Biochemist: The target is a bacterial helix-turn-helix transcriptional regulator: MAKIKASSHEKNFDESEHNAQGRDMANCPVTTAINVIGGKWKVIILYQLRGQTLRFGELKRVIPKITQKMLTQQLRELEKDKLVKRVVYAEVPPKVEYTSTELAEKLNPALDLLCAWGSEYEKAHQSE

The starting minibinder is: SEMIKKMERLAKESVDNGIELARKGELDYAQFILIVLEAVDKSGRVEVPKKKLKELRELLAAA

A model of the two together, with the target as the first chain:
Amino acid sequence: MAKIKASSHEKNFDESEHNAQGRDMANCPVTTAINVIGGKWKVIILYQLRGQTLRFGELKRVIPKITQKMLTQQLRELEKDKLVKRVVYAEVPPKVEYTSTELAEKLNPALDLLCAWGSEYEKAHQSE
Amino acid sequence: SEMIKKMERLAKESVDNGIELARKGELDYAQFILIVLEAVDKSGRVEVPKKKLKELRELLAAA
């Protein structure tokens, strides 16, 4: 029964989402979409990288709930899947930047659609 | 509303991208887009291009 929609706190994609261990959320389309892309952190990272290049620390700051180990792992998987490009500049100290790829850019309108959907839910739920 | 119009624009762009990705063999990402579009379409609040959505659905079913 995983939900993308966080309560009033933004989607905090709880680790209790493991409650959706295959059986209990088969008919939740949003959860299924997140699982197809590879999890909530990858969706969040791709959203942050649209139209911009960020260093690791900048990504960590805009996604404060992700751990450093998890961010490292997610970026490696996104690079392997060709959704993120990692560039290392040989300077002192080394500079590493991340940007989205053209493949990832094809997903951006759907990611924006999910974001807009969440915003419409929040407004309707607040009763103005 | 302006948000609904934005969502309709995003849906139109998304379905085109989904079809492109499906034809290139990027099936997982095309499936992601389809799932999002199906959810939005079933809400009844946002107009999604029905003909292209059917085409995307068929491309993924054939793969």

Where do they meet?

Structural biologist: Two binder helices cover a largely helical, hydrophobic patch that includes target Ile37, Leu103, Leu107, Ala110, Leu113 and Trp117, bordered by Lys106 and Glu120. All structures and binding outcomes here are computed, not measured.

Biochemist: Take S14I. Binder Ser14, in helix 1, rests against target Ala110 and hydrogen-bonds to its backbone.

Structural biologist: Predicted affinity falls, and no reliable binding mode emerges. Isoleucine lacks the hydroxyl and probably crowds the target helix. The start remains the working design.

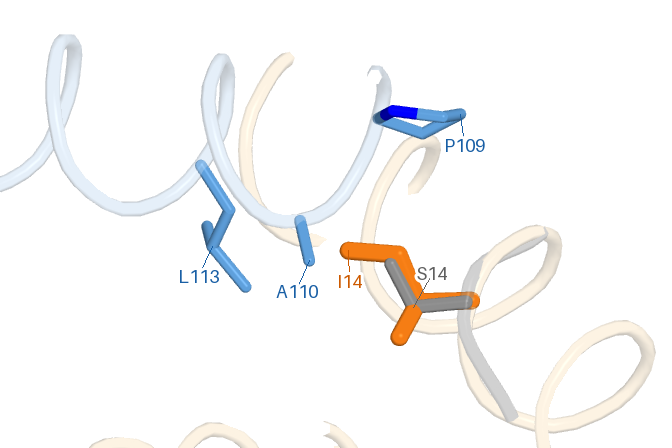
S14I near target Pro109, Ala110 and Leu113, with the old side chain gray, the new orange and target residues blue. The close-ups each come from a single predicted structure, whose polar contacts are dashed; only those that persist from model to model count as bonds in the text.

Biochemist: What about M3N, I35F and L37M? Binder Met3 touches target Ala116 and Glu120, Ile35 grazes target Thr32, Ala33 and Val36, and Leu37 grazes target Leu113.

Structural biologist: This candidate is predicted to bind more weakly. Asn3 hydrogen-bonds to Glu120 and Met37 meets Leu113, but Phe35 finds no lasting partner. Lost Met3 packing may contribute, though the effects are inseparable.

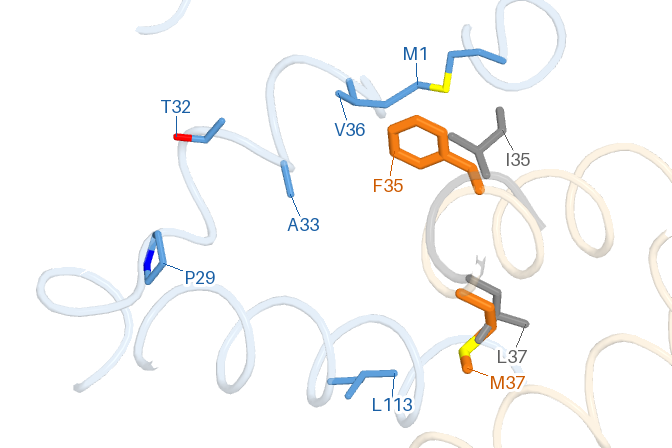
I35F and L37M near target Thr32, Ala33, Val36 and Leu113.

Biochemist: And N17V, Y29D and F32D? Binder Asn17 hydrogen-bonds to target Lys106's backbone. In helix 2, Tyr29 covers target Leu83, Leu103 and Leu107, and Phe32 covers target Ala33, Ile37 and Leu111.

Structural biologist: Computed binding goes down, and the binder sits differently. Val17 has no stable contact, while both aspartates form salt bridges with target Arg55. The hydrophobic patch probably disfavors their charges.

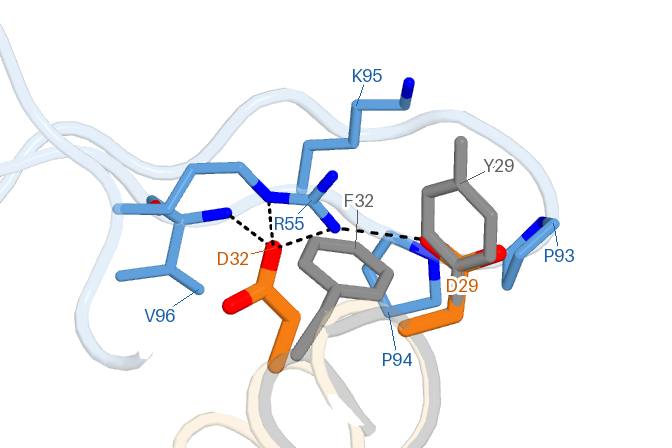
Y29D and F32D near target Arg55, Lys95 and Val96, with the old binder overlaid on the new pose.

Biochemist: What does Y29V alone do against those three target leucines?

Structural biologist: Predicted affinity rises, making this the working design. Val29 keeps Leu103 and Leu107 but gives up Leu83. An aliphatic side chain may fit among them better than a bulky ring with a polar tip.

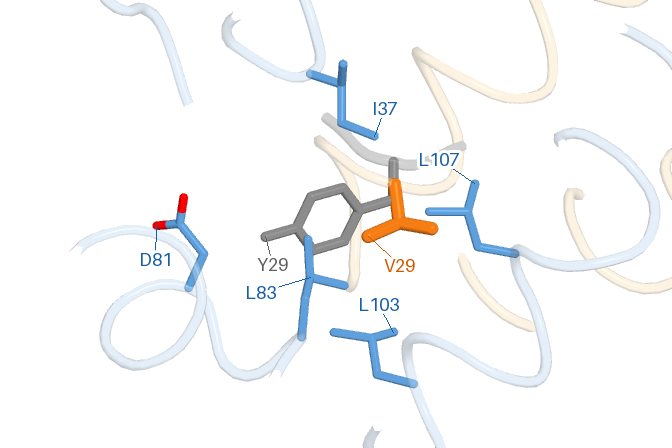
Y29V near target Leu83, Leu103 and Leu107.

Biochemist: How about M3K, I33G and I35G? Binder Met3 lies against target Ala116 and Glu120, Ile33 now skims target Leu107, and Ile35 rests on target Thr32, Ala33 and Val36.

Structural biologist: That is a large predicted loss, with no dependable placement. The mutations remove hydrophobic surface, and two glycines could destabilize helix 2.

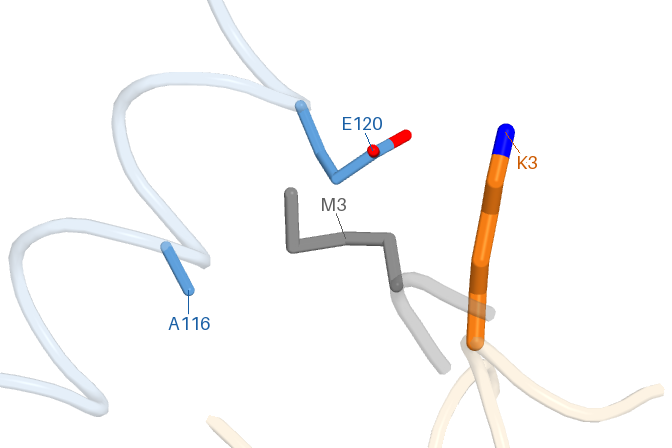
M3K near target Ala116 and Glu120, overlaid on the working design's pose.

Biochemist: Binder Ala39, in helix 2, touches target Pro29. What happens with A39M?

Structural biologist: Computed binding is about the same, so alanine stays. Met39 additionally reaches target Trp117, without evident benefit.

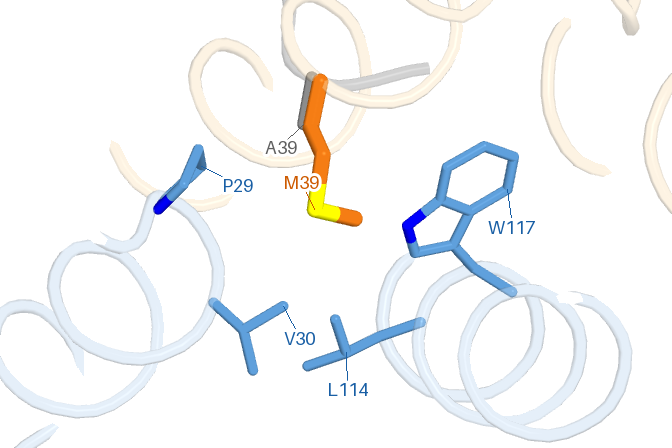
A39M near target Pro29 and Trp117.

Biochemist: And S14Q? In the working design, Ser14 hydrogen-bonds to the backbones of target Pro109 and Ala110.

Structural biologist: Predicted affinity falls sharply, and the complex becomes uncertain. Glutamine can donate hydrogen bonds but is probably too long for this space.

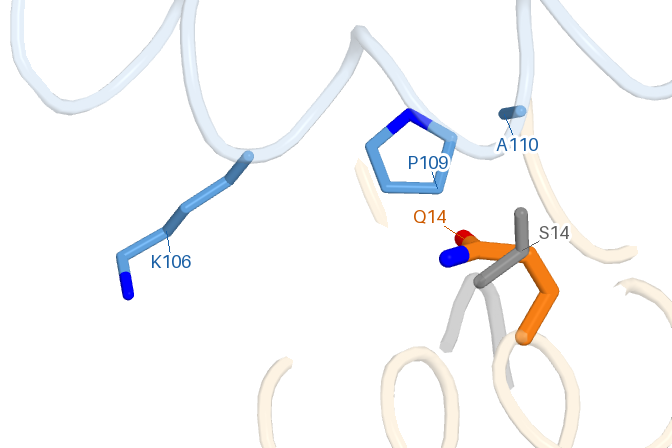
S14Q near target Lys106, Pro109 and Ala110.

Biochemist: N17Y replaces the binder asparagine that leans on target Lys106 and bonds to its backbone. How does it fare?

Structural biologist: It is predicted to bind far more weakly, with no trustworthy arrangement. The ring likely cannot reproduce that short-range hydrogen bond.

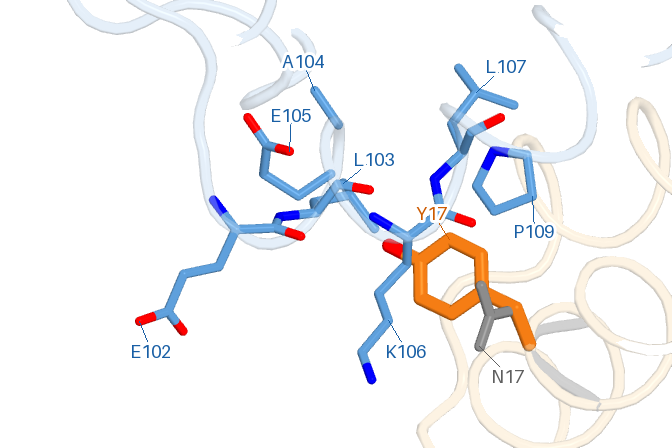
N17Y near target Leu103 and Lys106, overlaid on the working design's pose.

Biochemist: Back beside target Pro29, what about A39R?

Structural biologist: Predicted affinity is essentially unchanged, and alanine again stays. Arg39 only brushes target Val30 and Trp117, suggesting a tolerant edge position.

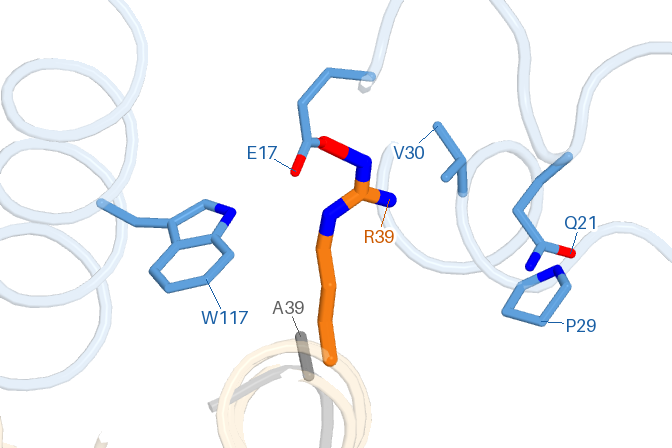
A39R near target Pro29, Val30 and Trp117.

Biochemist: Consider S14L, Q31M and V36I. Binder Ser14 makes its backbone bonds, Gln31 grazes target Val36, and the binder's own Val36 contacts target Leu113.

Structural biologist: Computed binding goes down steeply. Leu14 touches target Pro109 and Ala110 without hydrogen bonds, Met31 has no consistent partner, and Ile36 shifts to target Ala110 and Leu114. The single mutations at 14 make losing serine a plausible cause.

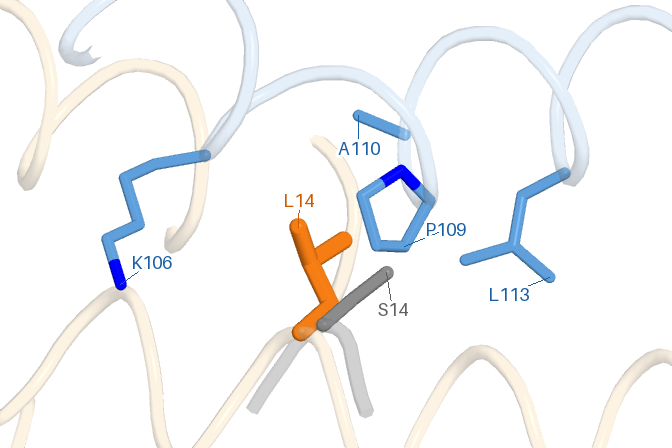
S14L near target Pro109 and Ala110.

Biochemist: What of L10V? Binder Leu10, in helix 1, lies across target Pro109, Asp112 and Leu113.

Structural biologist: It gives a predicted loss. Val10 no longer reaches Asp112, binder Met7 loses target Trp117, and Ser14 loses its bond to target Ala110. Leucine's length may help seat the whole helix.

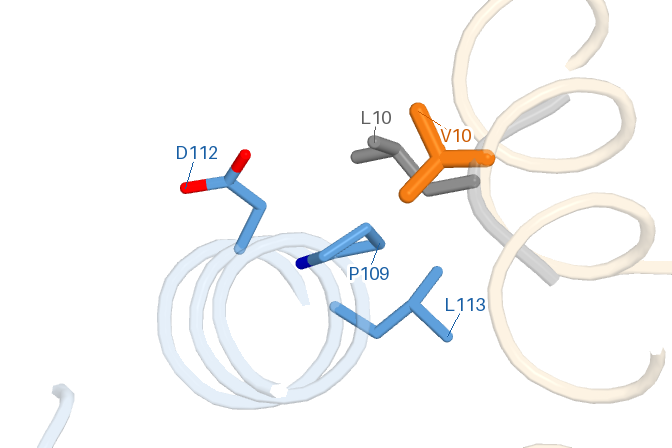
L10V near target Pro109, Asp112 and Leu113, with the old binder overlaid on the new pose.

Biochemist: Neighboring binder Ala11 makes only glancing contact with target Leu113. What does A11F do?

Structural biologist: Predicted affinity falls a long way, leaving no convincing pose. There is probably too little room for a ring.

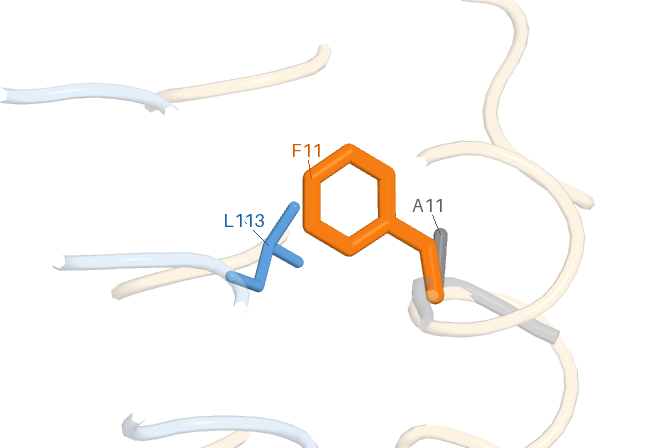
A11F near target Leu113, overlaid on the working design's pose.

Biochemist: And N17K, D28E and V36I? Binder Asn17 bonds to target Lys106, Asp28 has no regular partner, and binder Val36 meets target Leu113.

Structural biologist: This candidate is predicted to bind more weakly. Lys17 loses the bond, Glu28 stays unengaged, and Ile36 moves to target Ala110. Binder Lys24 also approaches Lys106, so repulsion may compound the missing bond.

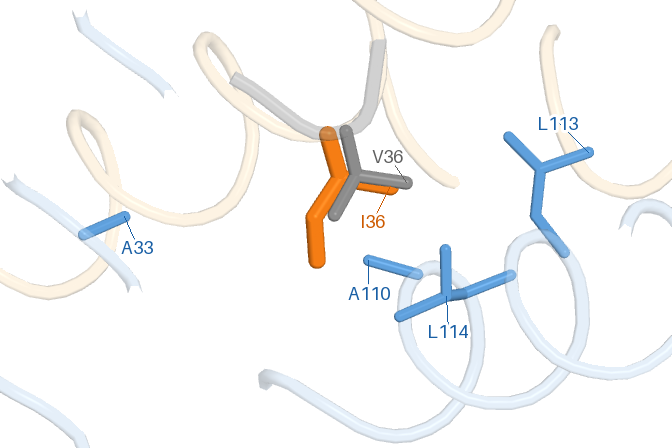
V36I near target Ala110, Leu113 and Leu114.

Biochemist: What about S14W, at the serine bonded to target Pro109 and Ala110?

Structural biologist: The predicted loss is large, and the binder cannot be placed reliably. Like every other replacement here, tryptophan seems too big.

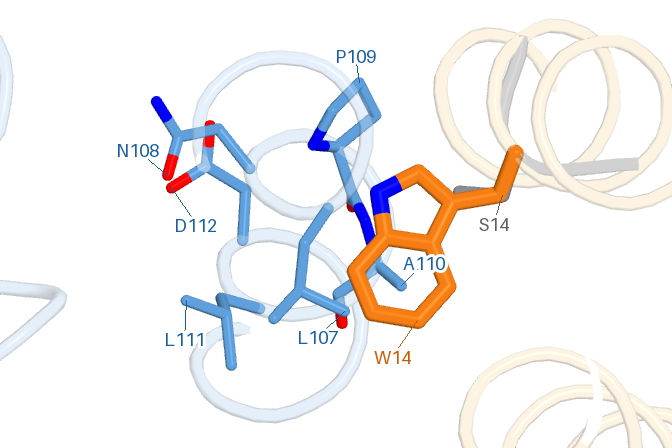
S14W near target Pro109 and Ala110, overlaid on the working design's pose.

Biochemist: Binder Val29 touches target Leu103 and Leu107. How does V29L compare?

Structural biologist: Computed binding goes up, and this becomes the working design. Leu29 keeps both and regains target Leu83, while binder Ile33 settles against Leu107. Leucine apparently supplies reach without tyrosine's ring and hydroxyl.

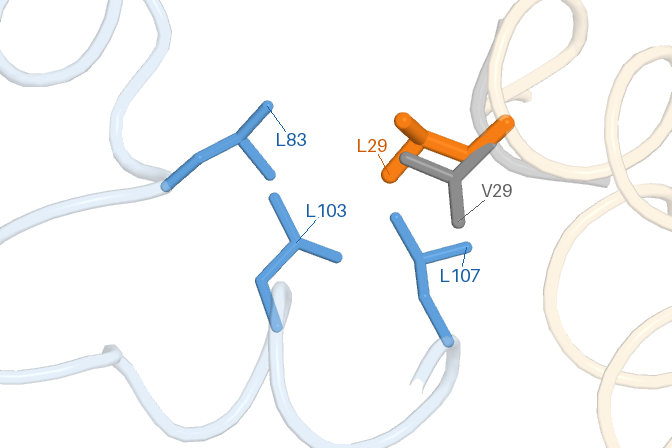
V29L near target Leu83, Leu103 and Leu107.

Biochemist: Now E26R, L29I and K at position 35, I35K. Binder Glu26, in the loop, touches target Leu103, Leu29 meets those three leucines, and Ile35 contacts target Pro29, Thr32 and Ala33.

Structural biologist: The candidate is predicted to bind more tightly, so all three carry forward. Arg26 hydrogen-bonds to target Asp81's backbone and lies along target Leu83 and Leu103. Ile29 meets target Leu46 and Leu107, Lys35 rests on target Ile37, and binder Asp28 gains a salt bridge with target Lys42. These polar links may help, but no mutation can be credited alone.

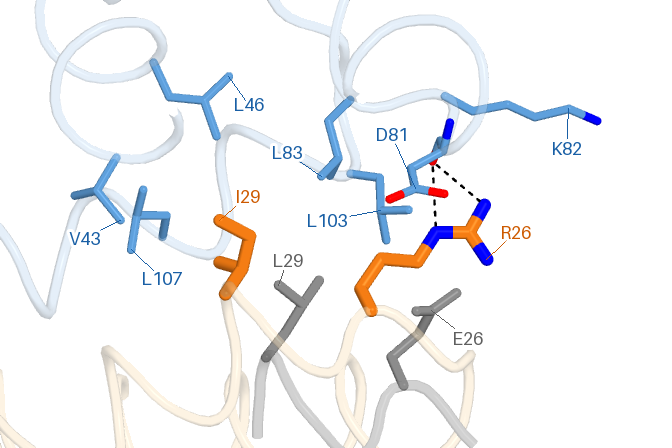
E26R and L29I near target Leu46, Asp81, Leu83, Leu103 and Leu107.

Biochemist: And F32L, K35N and V46E? Binder Phe32 nestles among target Ile34, Ile37, Gly39, Val43, Leu107 and Leu111. Lys35 touches target Ile37, and binder Val46, in a loop, skims target Trp117.

Structural biologist: Computed binding drops greatly, with no credible pose, so none is kept. Leucine may underfill the ring's pocket, though the other mutations could contribute.

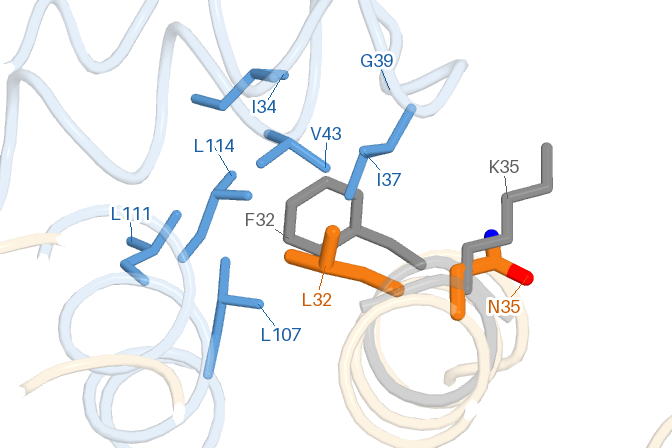
F32L and K35N near target Ile34, Ile37, Val43 and Leu111, overlaid on the working design's pose.

Biochemist: Which design ranks highest overall?

Structural biologist: The one carrying E26R, Y29I and I35K, predicted to bind far more tightly than the start: SEMIKKMERLAKESVDNGIELARKGRLDIAQFILKVLEAVDKSGRVEVPKKKLKELRELLAAA

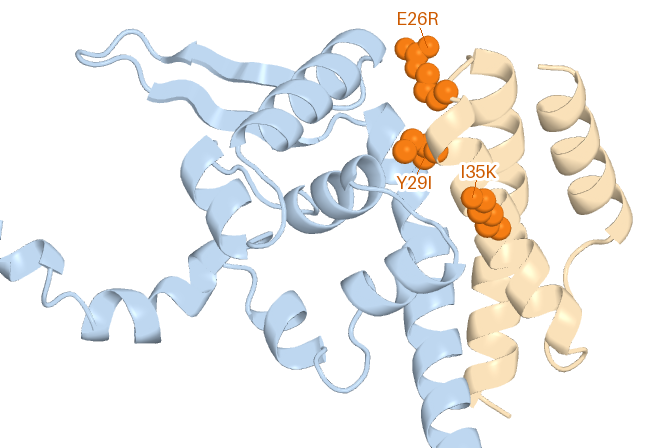
The final complex, with the target pale blue, the binder pale orange and side chains differing from the start as orange spheres.

Biochemist: So what does this target want from a binder?

Structural biologist: On binder helix 1, the predictions favor small, polar Ser14 and Asn17 bonding to the target backbone, leucine's reach at 10 and a small residue at 11, with Met7 covering target Leu113 and Trp117.

On helix 2, they favor an aliphatic residue at 29, with leucine ahead of valine and valine ahead of tyrosine. Isoleucine there is supported only together with Arg26 and Lys35. Phe32 fills a hydrophobic pocket, flanked by binder Ile33 and Val36, although these were changed only in combinations. Position 39 is permissive.

The predictions argue against bulk at 11 or 14, tyrosine at 17 and shortening at 10. Less directly, they disfavor aspartates facing the hydrophobic patch and glycines within helix 2.